Side-chain replacements in a minibinder against a CPCC family protein

The target is a CPCC family cysteine-rich protein from Chitinophaga: MKTRIPREDAEELLARQRLAQLSAAERKAIATTIGLADESNITEELDAVHYLRSQLLAVTNEYIEQKLSQHQQQPIEIDGAPLLYEPCCCCGYRTISRREQLEICPVCFWEDDGSCEPERFSEENAMTLDEGMRNFKEWGVFDLKYKVNVTEEPEQYLRK

The starting binder has this sequence: QIPREVRPALRDFRRLLRRLLRRARRSSSPGSGNSRARQYNQRVQADLQYVGAMLQKLVQALQQKDYEEVLKILRRALRVLERQ

This is the structural model for those sequences.
């Protein structure tokens, strides 16, 4: 027996699930990250849900179904589709919503400067794309200092 | 310690982030089939995703007291967020 839900509801449900699973320290870090040092704790929770949901827009239905089904201990089926993003030039995963807008790939952390030319030096990333690609193959990230910032589950995104 | 340019840039960034979060709260309207509203909501959510990643870089640079990198990050983020 499968429970069917719209994609947008699945995104919010998983975001709320993730928020509930965070430690107190992780929740404080998110609250600080979204810039709300304030007295209104109620809006802080809603803002955290929106923030966490924003990270799921291009994530596959299969991944979200897996995470929701495991938590609710019942099969979940999603009606709808993820947003189809552009491939990151460094790692090939579809994580870039808008080309040449300096978006940062959650898989390899490469900042998209609009060029996929391997030999071109990227000022924003302080190396050539070739260097970033080689680093990704070796470390799972374009620059090792960002290793803790990338997802441990890149398969949640489509690949070229 | 903290260069004079950093605090105003942080203040401007926080203002834009709060505006973005308010827009995201409004975009949670259920059952909207309007394609223009859907595109707007998707853009707001994509901007939130970008801000999250940029904040991770910002925190790291602040911890390292690399204020040149902090200003570079903030200026990039402000450009991206103001393109709306």
């Amino acid at each position: 027996m499968k429970t069917r839900i719209p994609r947008e509801d699945a995104e919010e449900l998983l975001a709320r699930q993730r928020l509930a699973q965070l430690s107190a320290a992780e929740r404080k870090a998110i609250a600080t990250t979204i810039g709300l040092a304030d007295e209104s704790n109620i809006t802080e929770e809603l803002d955290a849900v929106h923030y966490l949901r924003s990270q799921l827009l291009a994530v596959t239905n299969e991944y979200i179904e897996q995470k929701l089904s495991q938590h609710q201990q019942q099969p979940i089926e999603i009606d709808g589709a993820p947003l189809l993003y552009e491939p990151c030039c460094c790692c090939g995963y579809r994580t870039i919503s808008r080309r040449e807008q300096l978006e940062i790939c959650p898989v390899c952390f490469w900042e998209d400067d609009g060029s996929c030319e391997p030999e071109r030096f990227s000022e924003e990333n302080a190396m050539t794309l070739d260097e970033g690609m080689r680093n990704f193959k070796e470390w799972g990230v374009f620059d090792l200092k960002y290793k803790v910032n990338v997802t441990e589950e890149p398969e949640q995104y489509l690949r070229k | 310690q903290i260069p004079r340019e950093v605090r105003p840039a942080l203040r401007d960034f926080r203002r834009l982030l709060r505006r973005l979060l308010r827009r995201a709260r409004r975009s949670s309207s259920p059952g909207s089939g309007n394609s223009r509203a859907r595109q707007y909501n998707q853009r707001v959510q994509a901007d939130l995703q970008y801000v999250g990643a940029m904040l991770q870089k910002l925190v790291q640079a602040l911890q390292q007291k690399d204020y040149e990198e902090v200003l570079k990050i903030l200026r990039r983020a402000l450009r991206v967020l103001e393109r709306q």

All structures here are models, and each gain, loss or preservation of binding is a computed judgment rather than a measurement.

The starting binder serves as the template, the best design so far, and the first candidate makes the replacement R76→Q in its third helix. This arginine lies against target L102 and forms a salt bridge with target E111. The change is predicted to be severely damaging. No reliable bound arrangement emerges, which suggests that the shorter, neutral glutamine cannot stand in for an important charge pair.

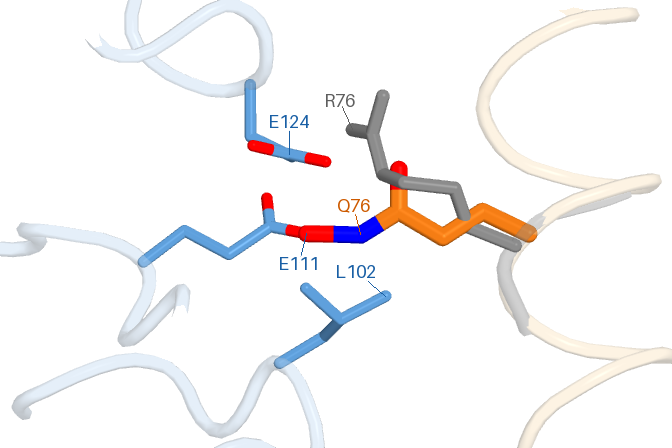
R76→Q near target L102, E111 and E124, with the old side chain gray, the new one orange and target residues blue. Only one of the repeated predictions is pictured each time, with dashes for its possible hydrogen bonds; the discussion ignores those that don't recur across predictions.

M54→N, in the binder's second helix, replaces a methionine resting on I104 in a target strand. Predicted binding is reduced, and the model cannot place the binder with confidence. Asparagine is probably too short and polar to cover the isoleucine.

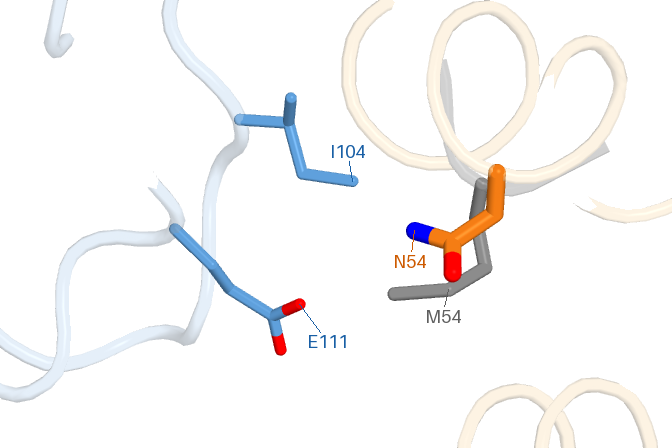
M54→N with target I104 and E111.

The next candidate is E5→R/Q60→V. Binder E5, in the first helix, has no consistent partner, while Q60, in the second, hydrogen-bonds to the backbone of target K145 and touches Y146. The pair is expected to help and enters the template. R5 stays free, and V60 packs against both loop residues. Elsewhere, binder L21 gains target I34 and binder R76 reaches target E124. Compact nonpolar packing may suit this loop, though neither replacement can be credited alone.

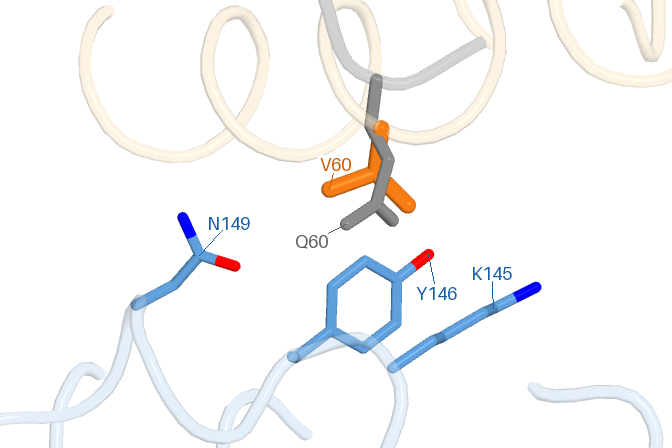
Q60→V with target K145, Y146 and N149.

R83→A trims a third-helix arginine that hydrogen-bonds to target Q101 but also sits near the like charge of target R98. Predicted binding is essentially unchanged, and the template stays. Alanine makes no lasting contact, so relief from repulsion may offset the lost bond.

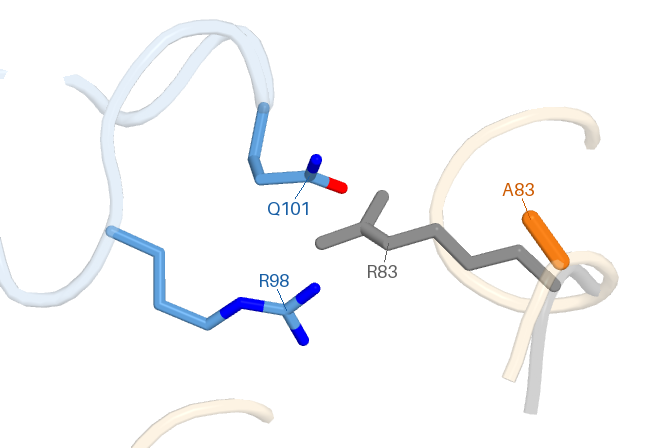
R83→A with target R98 and Q101.

In L17→R/Q64→E, the first-helix leucine packs against target I34, and the second-helix glutamine only grazes target K145. The combination is predicted to be tolerated without benefit and is not kept. R17 retains I34 and hydrogen-bonds to the target backbone at T33, while E64 pairs with K145. Other contacts come and go, and the new polar bonds may only repay the cost of shedding water.

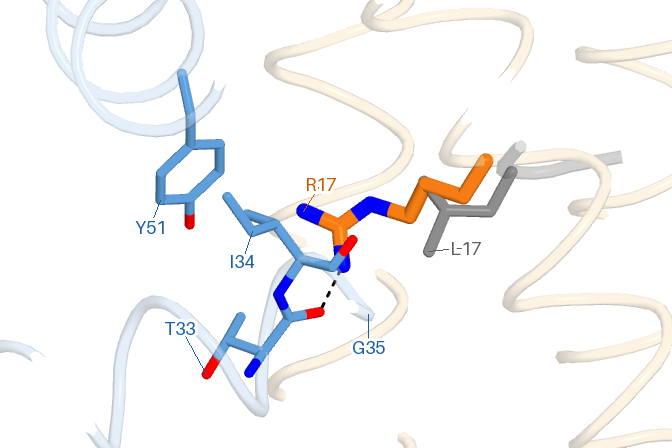
L17→R with target T33, I34, G35 and Y51.

M54→Q puts an amide in place of the methionine on target I104. It underperforms the template in silico. Glutamine finds a hydrogen bond to the backbone of target L102 but leaves I104, apparently a poor trade.

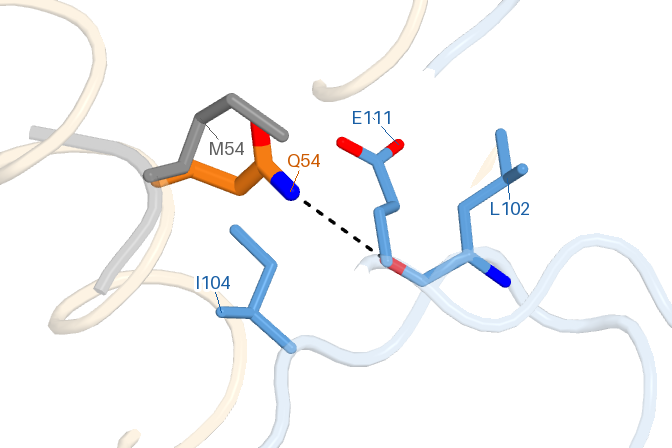
M54→Q with target L102, I104 and E111.

L48→T/M54→K alters that same methionine along with a second-helix leucine lying on target H50 and S54. Predicted binding is about level, so the template holds. T48 keeps only S54. K54 stays on I104, bonds to the L102 backbone and forms a salt bridge with target E111. Lysine plausibly mimics methionine with its hydrocarbon stem while adding a suitable charge, although the accompanying threonine obscures its own effect.

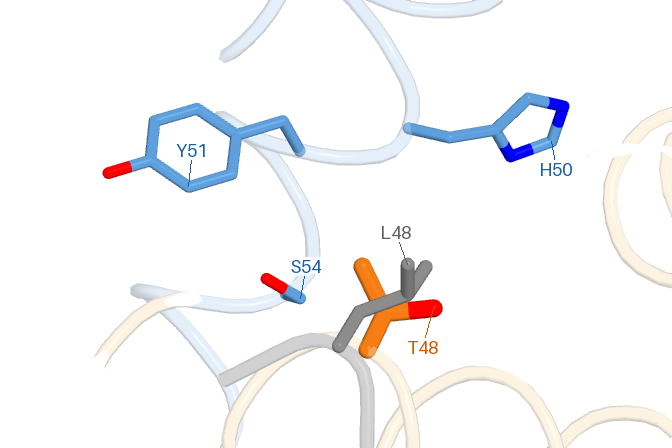
L48→T with target H50, Y51 and S54.

R38→L/R76→L removes two binder arginines. R38, in the second helix, just brushes target E8, whereas R76 contacts target L102 and E124 and pairs with E111. This is expected to hurt badly. L38 has no stable partner, and L76 retains only L102. Given the earlier result with glutamine, losing the charge at 76 is the likelier cause, and nonpolar contact seems no substitute.

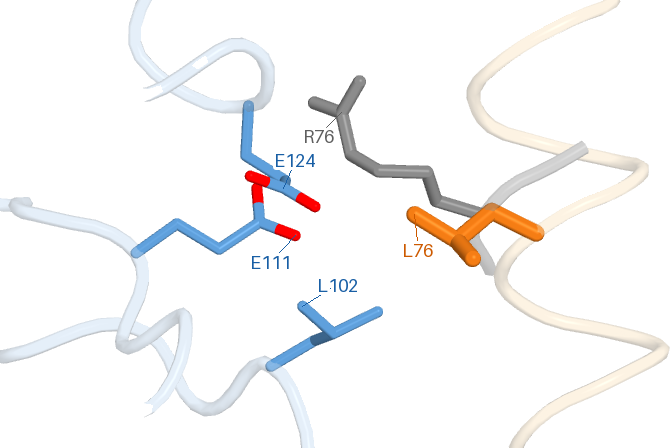
R76→L with target L102, E111 and E124.

L17→Q returns to the binder leucine on target I34. This candidate outperforms the template in silico and takes its place. Q17 gives up that packing and hydrogen-bonds to the backbone of target T33. Arginine made this bond too, with no net gain alongside Q64→E, so the bond is an incomplete explanation; a smaller, neutral donor may fit more comfortably.

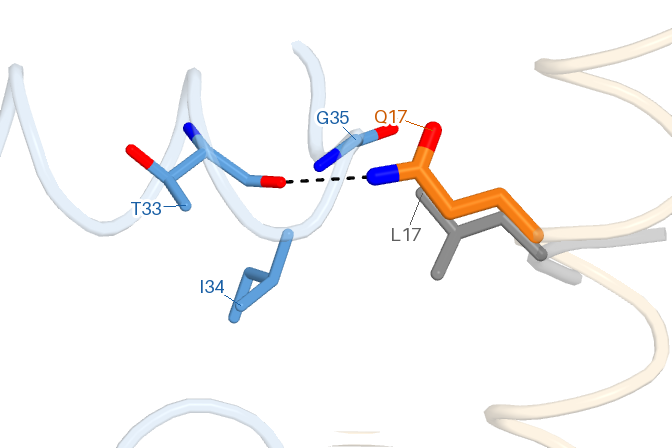
L17→Q with target T33, I34 and G35.

A53→K lengthens a small second-helix residue that touches target I104. Predicted binding hardly moves, and alanine is retained. The lysine spreads across target I104, P106 and F109, while binder Y50 loses target E103. There is evidently room here in the model, but filling it with a flexible, charged chain seems to earn little.

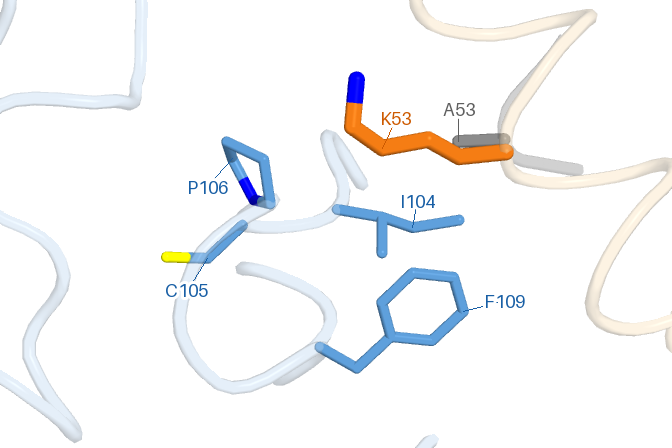
A53→K with target I104, C105, P106 and F109.

Q49→N/M54→E changes two residues of the second helix: the glutamine skims target S54 and P106, and the methionine covers target I104. The pair is predicted to be damaging. N49 settles against S54, and E54 still touches I104 but brings a negative charge close to target E111. That repulsion is the natural suspect, consistent with the better showing of the lysine candidate, though N49 may contribute.

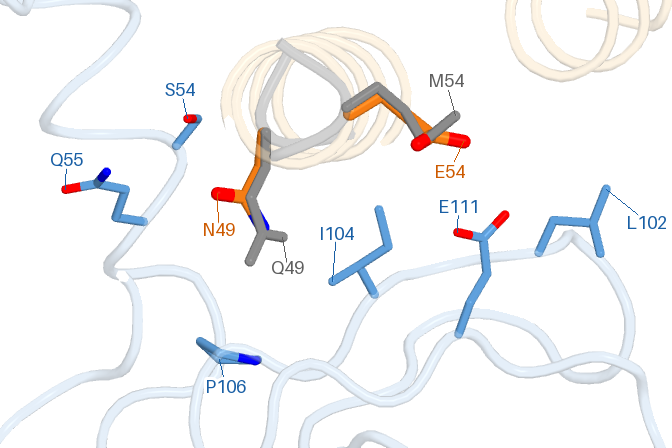
Q49→N/M54→E with target S54, Q55, L102, I104, P106 and E111.

L55→A shrinks a second-helix leucine lying against target T33. Predicted binding is improved, and the template adopts it. Alanine still touches T33, while binder Q56 loses its contact with target F109 and its hydrogen bond to N149. The contacts do not explain the gain, though the leucine may have been crowded.

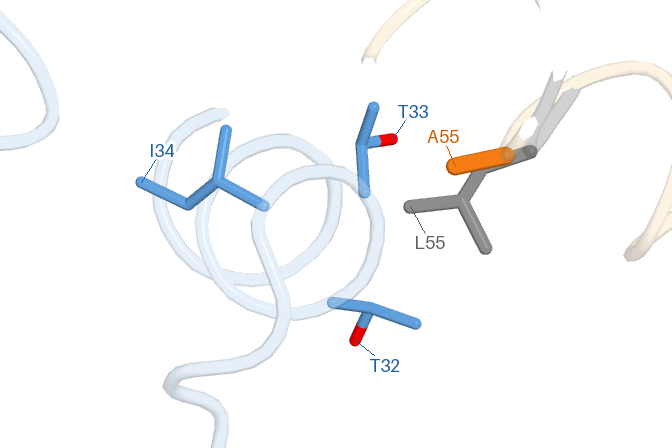
L55→A with target T32, T33 and I34.

With A24→Q/V60→W, two small binder residues grow. The first-helix alanine faces target H50, and the valine sits on target K145 and Y146. The candidate underperforms in silico. Both new side chains keep the same partners, while binder Q45 loses a hydrogen bond to the backbone of target S54. Added bulk may disturb the fit, but which position is responsible is unclear.

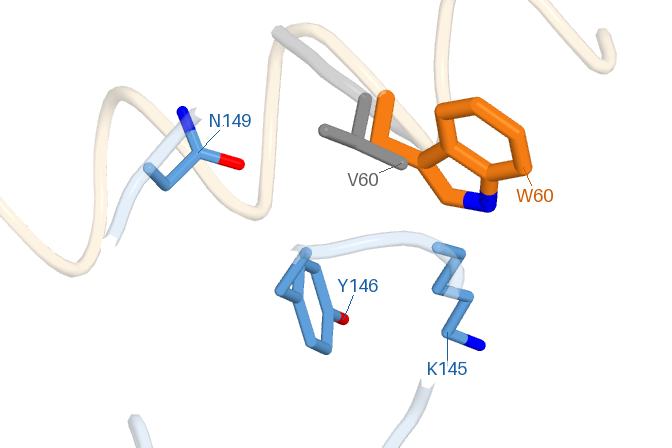
V60→W with target K145, Y146 and N149.

S28→T/Q45→K involves a loop serine hydrogen-bonded to target H50 and a second-helix glutamine that touches target S54 and bonds to its backbone. The changes are predicted to be neutral and are left behind. T28 lets go of the target. K45 lies along target R53, S54 and L57 and forms a salt bridge with E11, but its charge approaches that of R53. Gains and losses probably cancel.

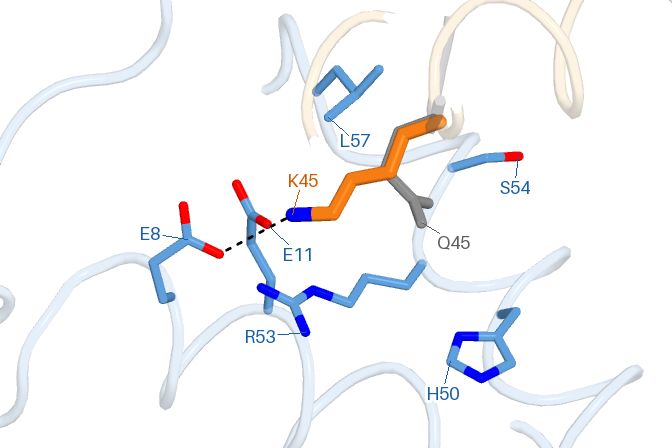
Q45→K with target E8, E11, H50, R53, S54 and L57.

R25→E/K57→Y replaces two basic residues. Binder R25, in the first helix, pairs with target D47; K57, in the second, crosses target F109 and Y146 and pairs with E111. Predicted binding is sharply reduced, with no dependable complex modelled. Glutamate would face a like charge, and tyrosine cannot make lysine's salt bridge, so either or both could be responsible.

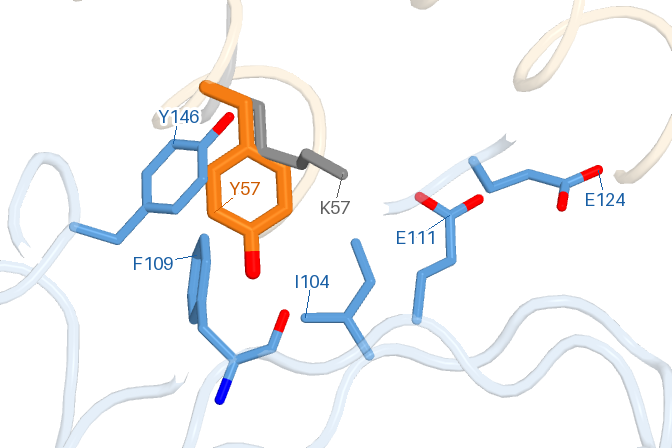
K57→Y laid onto the earlier design's pose, with target I104, F109, E111, E124 and Y146.

Q45→L replaces the binder glutamine bonded to the backbone of target S54. It is predicted to be advantageous and joins the template. Leucine packs against H50, R53, S54 and L57 along a target helix. Nearby, binder R25 and S28 pack against H50, and binder N41 hydrogen-bonds to R53. Leucine probably succeeds by covering this surface without bringing a positive charge beside R53, as lysine did.

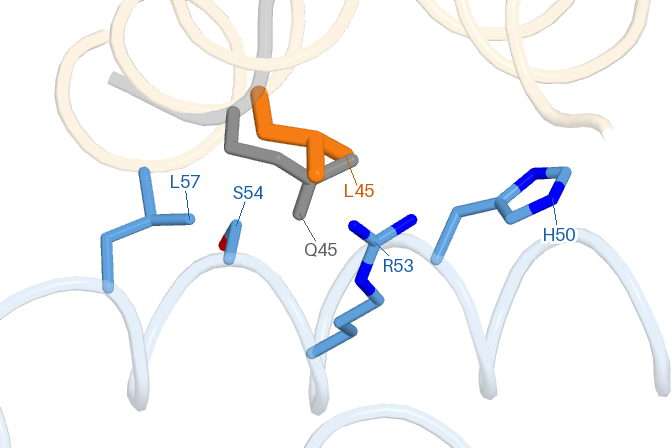
Q45→L with target H50, R53, S54 and L57.

The best design overall carries E5→R/L17→Q/Q45→L/L55→A/Q60→V. It far outperforms the starting binder in silico, and its interface is modelled with confidence.

Its sequence is: QIPRRVRPALRDFRRLQRRLLRRARRSSSPGSGNSRARQYNQRVLADLQYVGAMAQKLVVALQQKDYEEVLKILRRALRVLERQ

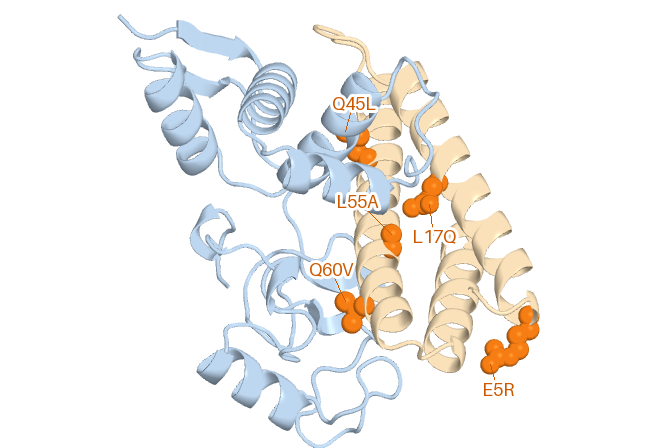
The whole final complex, with the target pale blue, the binder pale orange and side chains that differ from the start as orange spheres.

For this target, the predictions favor long, positively charged binder side chains opposite its acidic residues. The clearest case is R76 facing target E111. Binder K57, also on E111, and R25, on target D47, look worth preserving, although they were only replaced together. Binder position 54 appears to need a long chain that covers target I104, with methionine preferred and lysine plausible; amides, and probably a negative charge, should be avoided there.

Along the target helix from H50 to L57, the predictions favor leucine at binder position 45. Near target T33, they favor glutamine at binder 17 for a backbone hydrogen bond and a small alanine at 55. Valine at binder 60 appears to suit target K145 and Y146, while enlarging positions 24 and 60 together is expected to hurt. Binder positions 53 and 83 seem permissive, and additional salt bridges do not by themselves ensure better predicted binding.